# Shaping a nanobody against SecB

Our target is the protein-export protein SecB from Alphaproteobacteria.

Target sequence: MSKGKKGKKTTDTVNQQSDAAQGGLFSSEAIAGDPASENATERRVISNIQYVKDLSFENPNSPISLRPSNEQPRIEVTVNINAQRLQGETFEVALQALVSAKFQEKTAFLVDLTYAGVFTLEQIPDEEREAILLVYCPTLLFPFVRRIISDTTRDGGFPPLMVDPIDFSNLYQSRKRQNRQEVA

Starting nanobody, numbered sequentially along the chain: QVQLVESGGGLVQAGGSLRLSCAASRRISSFSAMAWFRQAPGKEREFVAKINLIDGSTTYGDSVKGRFTISRDNAEYLVYLQMDSLKPEDTAVYYCAATKWVRLNGPDDEYDYWGQGTQVTVSS

Backbone model:
């Protein structure tokens, strides 16, 4: 008696391409939402493969940093994105998460994770490409980044760290505003 | 192993023009941005111009806005800095830099790769 997942009904409309040969089974694509002509099938983002590119964990003050304490560490999270064209409209998008945890000024742990996916953009206009690569793709990768960080910190002997949700759209828009010159 | 090599520097009279080139050892589409910086003797390194290699947009430092233009080569191995209406205060060593990262909530644009620099001297 397997029950799929309920509650997942979402606004996302899946693409109609039935290419389930391999790995392609879970292609979730963004919907452009243009009712006038074609549907989202013409504009698609295909998620091909995902992987850890690099993972570093440091516990430089072990085992002392692992002694029982009532103090909570100060957590800082920095997020970086690389988007690299591989061929045609296929890109590698890498999400780097840098996590620093400190008690006062002493390091508890450091995590440097780069997690990537390969995405193919179909019928995406040039002016929308950056937002797809810097917002949509990282949003798809982030849940896996969060899980890996949680598992890694737990394996490091600390309570699992759950990184707060990141609004990549907000960060992207804020960066775009900072790069534009404001009029007086 | 990314290498950046600047060329095109030299001596020019005030009001003149000069075009710098930055040759990359890899296709520039592998970077998220490339930029020009400059450093005059006794001063800190100053941002000059940046090209976003994902969407093609450009950004300029206030002191060069309207006079300098950054652009890319169609063959995707070169980035240029066209410098017009040069002034003596533009005298500096000009550096090309590149990064593969878009840093959303970290420090300002930090660049992973730097060239050796090329001297530009603007005489009165």
């Amino acid at each position: 008696m397997s029950k799929g997942k309920k509650g997942k009904k979402t606004t996302d409309t899946v693409n109609q391409q039935s290419d389930a040969a391999q790995g392609g089974l879970f292609s979730s694509e963004a919907i452009a939402g243009d009712p006038a002509s074609e549907n989202a099938t013409e504009r698609r983002v295909i998620s091909n493969i995902q992987y850890v590119k690099d993972l570093s964990f440091e516990n430089p003050n072990s085992p002392i940093s692992l002694r029982p304490s009532n103090e909570q560490p100060r957590i800082e999270v920095t997020v970086n994105i690389n988007a690299q064209r591989l061929q045609g409209e296929t890109f590698e998008v890498a999400l780097q998460a840098l996590v620093s945890a400190k008690f006062q000024e002493k390091t508890a742990f450091l995590v440097d994770l780069t997690y990537a996916g390969v995405f193919t953009l179909e019928q995406i206009p040039d002016e929308e490409r950056e937002a797809i690569l810097l917002v949509y793709c990282p949003t798809l990768l982030f849940p896996f980044v969060r899980r890996i960080i949680s598992d890694t910190t737990r394996d490091g002997g600390f309570p699992p760290l759950m990184v707060d949700p990141i609004d990549f759209s907000n960060l992207y828009q804020s960066r775009k505003r900072q790069n534009r010159q404001e009029v007086a | 192993q990314v290498q950046l090599v600047e060329s095109g520097g030299g001596l020019v009279q005030a009001g003149g023009s000069l075009r710098l080139s930055c040759a990359a050892s890899r296709r520039i589409s592998s970077f998220s941005a490339m930029a020009w910086f400059r450093q005059a003797p006794g001063k800190e390194r100053e941002f000059v111009a940046k090209i976003n290699l994902i969407d093609g947009s450009t950004t300029y430092g206030d002191s060069v806005k309207g006079r300098f233009t950054i652009s890319r080569d169609n063959a995707e191995y070169l980035v240029y800095l066209q410098m017009d209406s040069l002034k003596p205060e533009d005298t500096a060593v000009y550096y090309c830099a590149a990064t593969k990262w878009v840093r959303l909530n970290g420090p300002d644009d930090e660049y992973d790769y730097w060239g050796q620099g090329t001297q530009v001297t603007v005489s009165s």

Every structure and outcome here comes from computer prediction, with no laboratory measurement behind it.

## The CDR3 strand and the CDR2 contact

We begin with asparagine in place of Leu104, in the binder's CDR3. The leucine pairs its backbone with the target's Val79 and rests against Ile81, Phe168 and Leu171. This mutation is predicted to be very harmful, and the starting design remains our baseline. No reliable binding pose emerges, probably because a polar amide is poorly suited to such greasy surroundings.

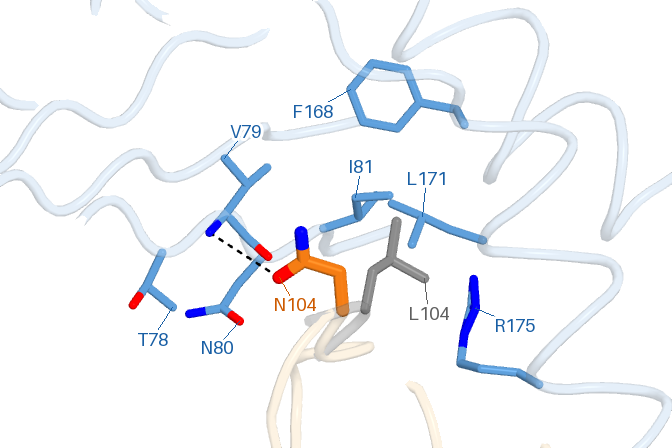
Asparagine in place of Leu104 near the target's Val79, Ile81, Phe168 and Leu171, with the old side chain gray, the new one orange and target residues blue. Each close-up shows one of several predicted models, with close polar atoms joined by dashes; some don't hold up in repeat predictions, and the text doesn't count them.

Now take leucine in place of Asp55, in CDR2, where the aspartate lies against the target's Glu130, negative charge beside negative charge. The change is predicted to be harmful, and the complex has no dependable pose. Removing a repulsion sounds attractive, but this polar spot may be a poor home for a large hydrophobic group.

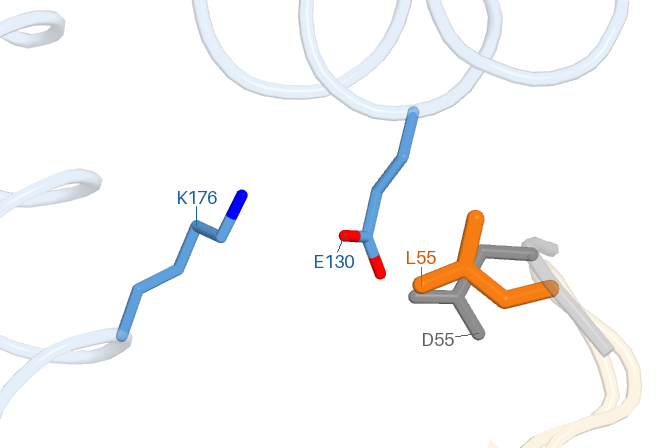
Leucine in place of Asp55, with the target's Glu130 and Lys176.

Back in CDR3, we try leucine in place of Gly106, which only grazes the target's Thr78. The prediction is that this is harmful, with no trustworthy pose to inspect. The loop may need glycine's flexibility, or may lack room for a side chain.

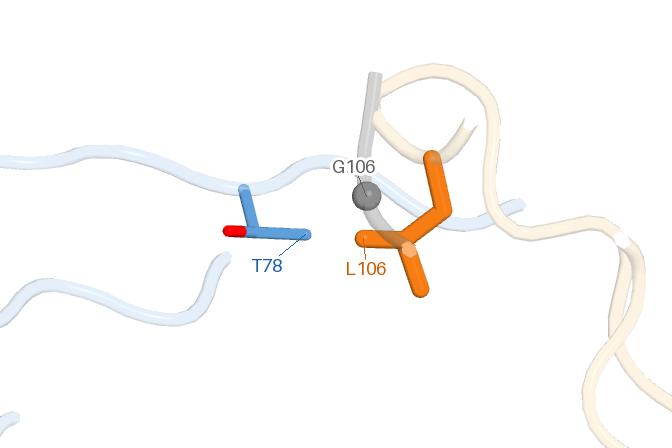
Leucine in place of Gly106 near the target's Thr78, with the variant laid onto the earlier pose.

The next candidate has valine in place of Leu104 and glutamate in place of Asp112. Leu104 sits among the target's Ile81, Phe168 and Leu171, while Asp112 has no lasting contact. Together they are predicted to be helpful, and this becomes the baseline.

Val104 keeps the backbone pairing and those hydrophobic neighbors, and also packs against the target's Val79. Glu112 makes no lasting contact either, and the binder's Arg103 eases away from the target's Asn80. Valine is compact and favors strand geometry, which makes it a plausible cause, though we cannot separate the two mutations.

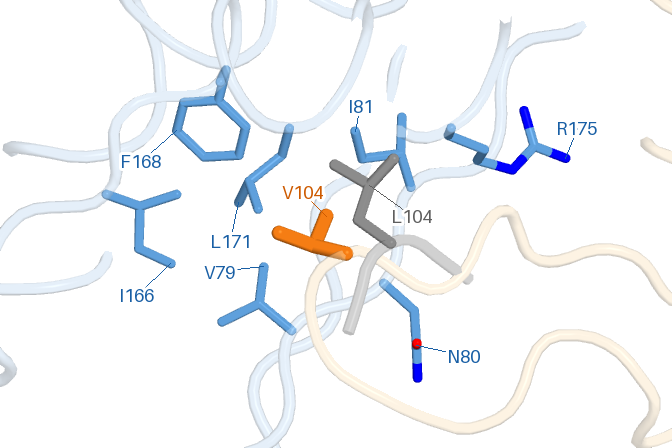
Valine in place of Leu104, with the target's Val79, Ile81, Phe168 and Leu171.

What about isoleucine in place of Val104, together with aspartate in place of Asn105? The valine occupies that hydrophobic patch, and the asparagine hydrogen-bonds to the target's backbone at Val77 and Val79. This pair is predicted to be severely harmful, and no convincing pose remains. Aspartate lacks asparagine's side-chain hydrogen-bond donor, and isoleucine may fit the patch differently, so either could be responsible.

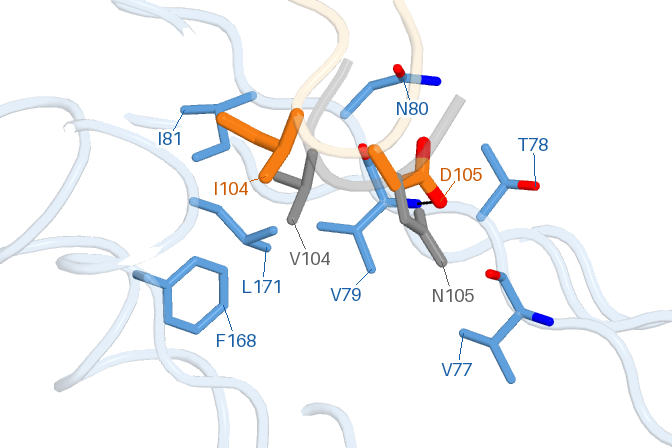
Isoleucine in place of Val104 and aspartate in place of Asn105, with the target's Val77, Val79, Ile81 and Phe168.

Next come methionine in place of Ile54 and tyrosine in place of Arg103. In the baseline, Ile54 leans on the target's helical Glu130 and Leu134, while Arg103 just brushes Val79, Asn80 and Arg175. The combination is predicted to be very harmful. With the pose uncertain, we cannot tell whether the flexible methionine, the aromatic ring or the lost charge matters most.

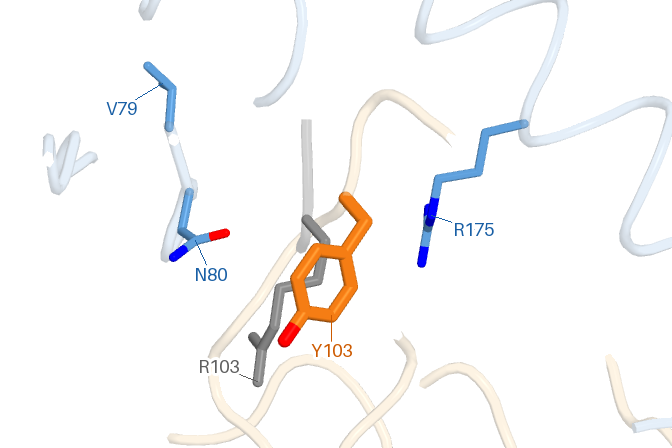
Tyrosine in place of Arg103 near the target's Val79, Asn80 and Arg175, with the variant laid onto the earlier pose.

## Around the strand edge and Arg175

Consider tyrosine in place of Asn105, whose hydrogen bonds reach the target's backbone at Val77 and Val79. On its own, this mutation is predicted to be harmful.

Tyr105 packs against the target's Val77, Val79 and Ile166 and pairs backbones with Val79, but the whole binder shifts. Its Ser57 gains a hydrogen bond to the target's Asn179, and its Trp101 reaches Ala94. Meanwhile, its Ser30 loses the target's Asn82 and Gln84, and its Ile54 leaves Leu134. The new packing apparently fails to repay the loss of asparagine's bonds and the original seating.

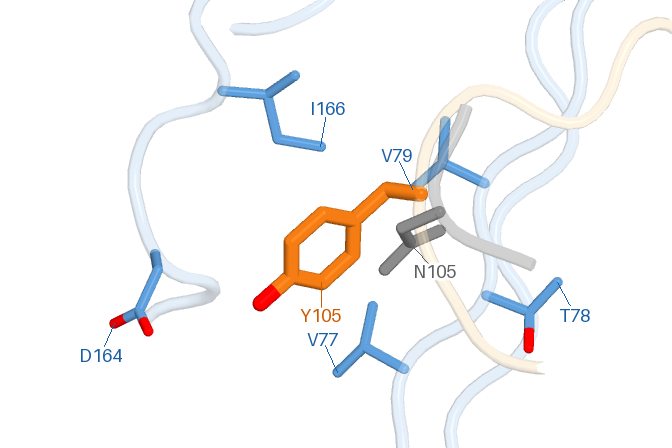
Tyrosine in place of Asn105, with the target's Val77, Val79 and Ile166.

We return to CDR2 with threonine in place of Asp55. In the current baseline, the aspartate sits by the target's Glu130 and also forms a salt bridge with Lys176. The swap is predicted to be harmless, with about the same result, so we keep the baseline.

Thr55 still touches Glu130, although the binder's Ile54 no longer does, and its Ser30 leaves the target's Gln84. Losing both a repulsion and a salt bridge may roughly cancel out.

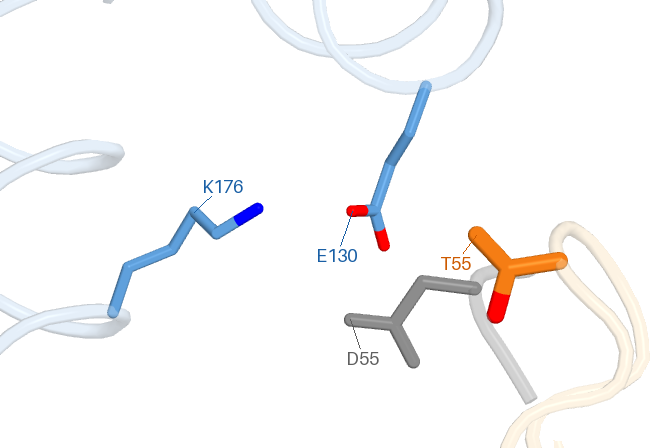
Threonine in place of Asp55, with the target's Glu130 and Lys176.

Here is isoleucine in place of Val104 again, this time with serine in place of Asp108. Val104 fills the hydrophobic patch, and Asp108 forms a salt bridge with the target's Arg175. The outcome is predicted to be harmful, and the pose is unresolved. Serine cannot supply that salt bridge, but isoleucine is also suspect, since both candidates containing it fall behind.

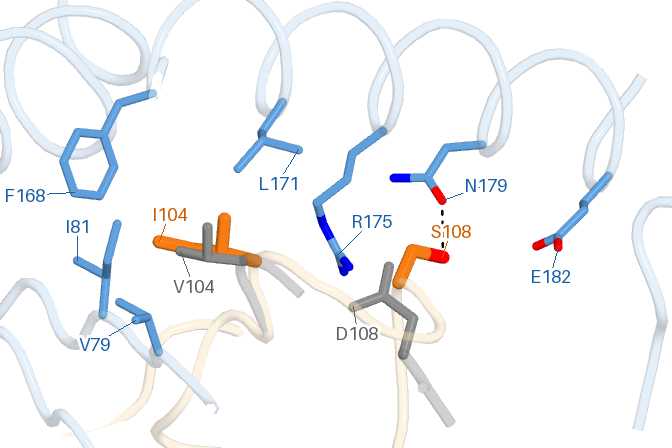
Isoleucine in place of Val104 and serine in place of Asp108, with the target's Ile81, Phe168, Leu171 and Arg175.

Now we combine serine in place of Asp55 with phenylalanine in place of Val102. Asp55 lies by the target's Glu130 and Lys176, while Val102 pairs backbones with Ile81 and touches Leu134. These mutations are predicted to be helpful, and both enter the baseline.

Phe102 preserves the backbone pairing and packs against the target's Ile81, Leu134, Tyr172 and Arg175, whereas Ser55 hardly reaches Glu130. The backbone of the binder's Gly106 gains a hydrogen bond to Arg175, while Asp108 loses its salt bridge and Ser30 its contact with the target's Gln84. The ring may fill space that valine left open, but serine could share the credit.

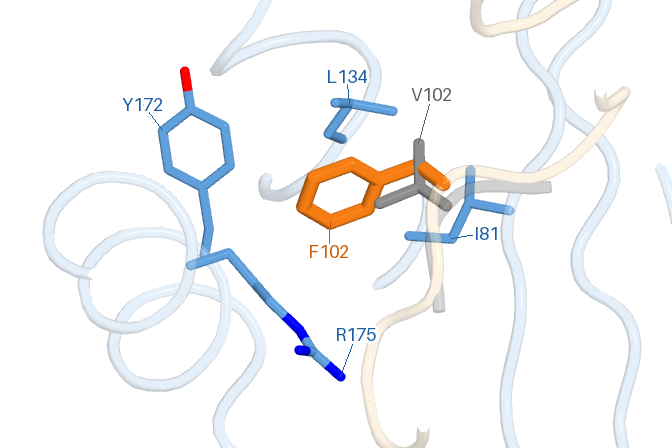
Phenylalanine in place of Val102, with the target's Ile81, Leu134, Tyr172 and Arg175.

## The helical patch and the neighboring CDR3 residues

Suppose we put tryptophan in place of Ile54 and phenylalanine in place of Asn105. The isoleucine rests on the target's Glu130 and Leu134, and the asparagine bonds to the backbone of Val77 and Val79. Predicted to be highly harmful, this candidate yields no credible pose. Phenylalanine, like tyrosine earlier, gives up the amide, and tryptophan may crowd the helix, though neither effect is isolated.

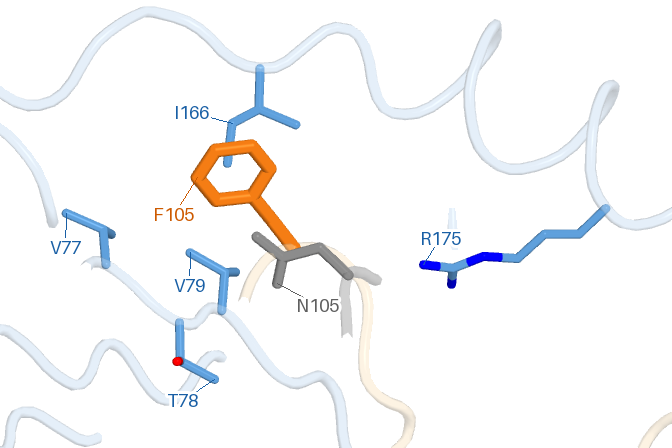
Phenylalanine in place of Asn105, with the target's Val77, Thr78 and Val79.

Another candidate carries alanine in place of Ser30, in CDR1, and threonine in place of Arg103. Ser30 makes a backbone hydrogen bond with the target's Asn82, and Arg103 now makes one with Arg175. The pair is predicted to be very harmful, leaving no reliable pose. Backbone bonds could in principle survive both mutations, so the contacts do not explain this.

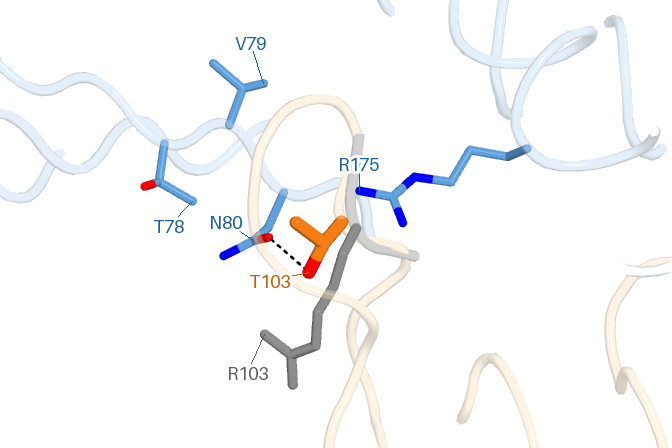
Threonine in place of Arg103, with the target's Val79, Asn80 and Arg175.

Then we try leucine in place of Ile54, moving a branch on the side chain that meets the target's Glu130 and Leu134. This is predicted to be helpful, and we adopt it as the baseline.

Leu54 keeps both neighbors and reaches the target's Leu133 as well, suggesting that its shape suits the helix better. The target's Arg175 gains a backbone hydrogen bond from the binder's Val104 and recovers its salt bridge with Asp108. In exchange, the binder's Phe102 lets go of Tyr172 and Arg175, and its Lys65 loses a bond to the target's Val183.

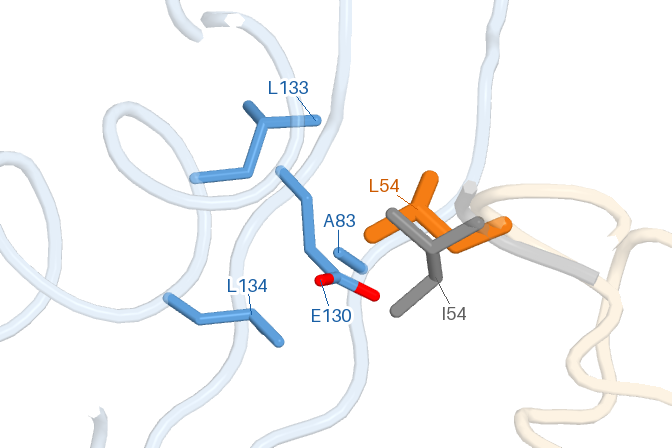
Leucine in place of Ile54, with the target's Glu130, Leu133 and Leu134.

With glutamate in place of Arg103, we reverse the charge of a residue whose backbone bonds to the target's Arg175. The reversal is predicted to be strongly harmful, and no firm pose is found. That backbone contact offers little explanation. Since every candidate lacking Arg103 fares much worse, the arginine may support the loop's shape or charge balance.

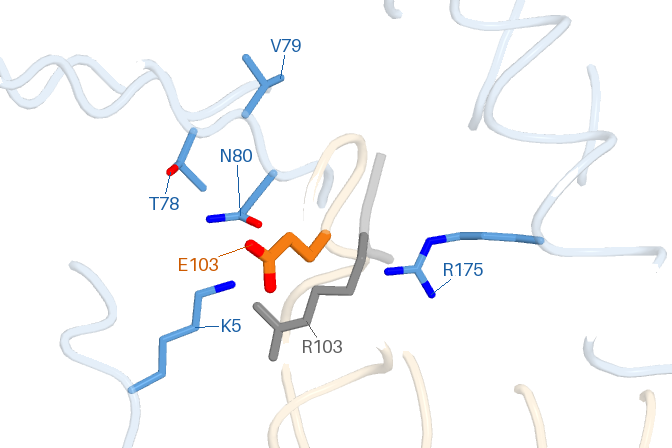
Glutamate in place of Arg103, with the target's Val79, Asn80 and Arg175.

Now consider serine in place of Leu54, which lies across the target's Glu130, Leu133 and Leu134. Here the mutation is predicted to be very harmful.

Ser54 hydrogen-bonds to Glu130, and the pose moves. The binder's Phe102 regains the target's Tyr172 and Arg175, while Val104 loses its bond to Arg175. A new polar contact seems a poor substitute for well-fitted hydrophobic packing.

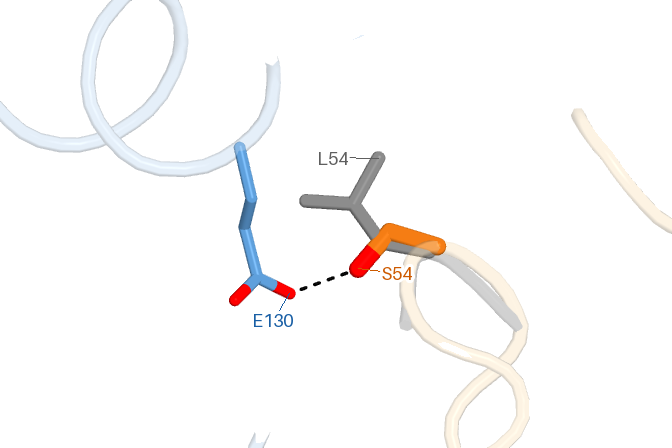
Serine in place of Leu54 beside the target's Glu130, with the old binder laid onto the new pose.

We also try proline in place of Phe102, which pairs backbones with the target's Ile81 and packs against Ile81 and Leu134. This mutation is predicted to be severely harmful, with no dependable pose. Proline has no backbone NH and fits strands poorly, so it probably disrupts the pairing that valine and phenylalanine both allow.

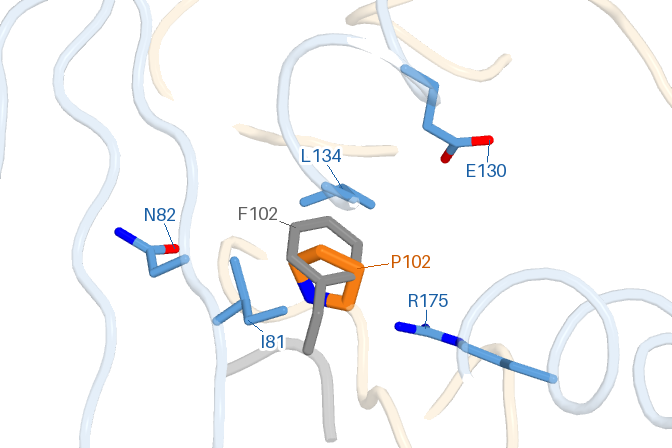
Proline in place of Phe102, with the target's Ile81, Asn82 and Leu134.

## What SecB asks of a binder

The best design carries Leu54, Ser55, Phe102, Val104 and Glu112. It has a confidently modelled interface and is predicted to be far better than the start.

Final sequence: QVQLVESGGGLVQAGGSLRLSCAASRRISSFSAMAWFRQAPGKEREFVAKINLLSGSTTYGDSVKGRFTISRDNAEYLVYLQMDSLKPEDTAVYYCAATKWFRVNGPDDEYEYWGQGTQVTVSS

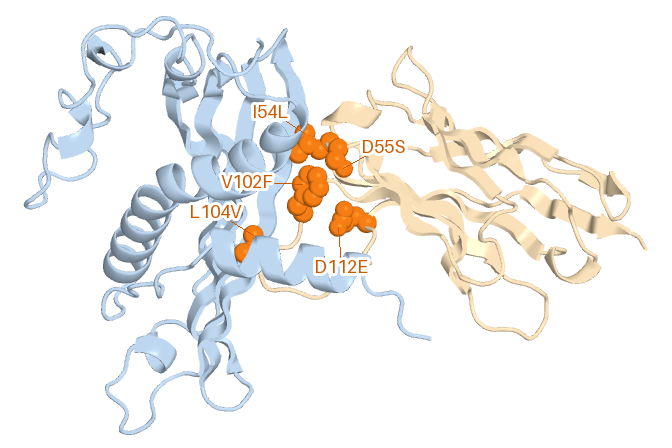
The final complex, with the target pale blue, the binder pale orange and the side chains that differ from the start as orange spheres.

The predictions favor a CDR3 that pairs with the target's strand at Val79 and Ile81. On the binder, that means a strand-compatible hydrophobic residue at 102, a compact one at 104 facing the target's Phe168 and Leu171, and asparagine at 105 to bond with the exposed backbone. Phenylalanine and valine fill the first two roles, although each arrived with another mutation. Trp101, never varied, packs along the same strand.

Nearby, the predictions favor keeping Arg103 and Gly106, with Asp108 opposite the target's Arg175. In CDR2, they favor leucine at 54 against the target's Leu133 and Leu134, and accept a small polar residue at 55 beside Glu130.

They argue against polar side chains at 54 or 104, proline at 102, glutamate at 103, aromatic rings at 105, and leucine at 55 or 106. In these models, extra bulk is most promising where it leaves the backbone pairing and the binder's seating intact.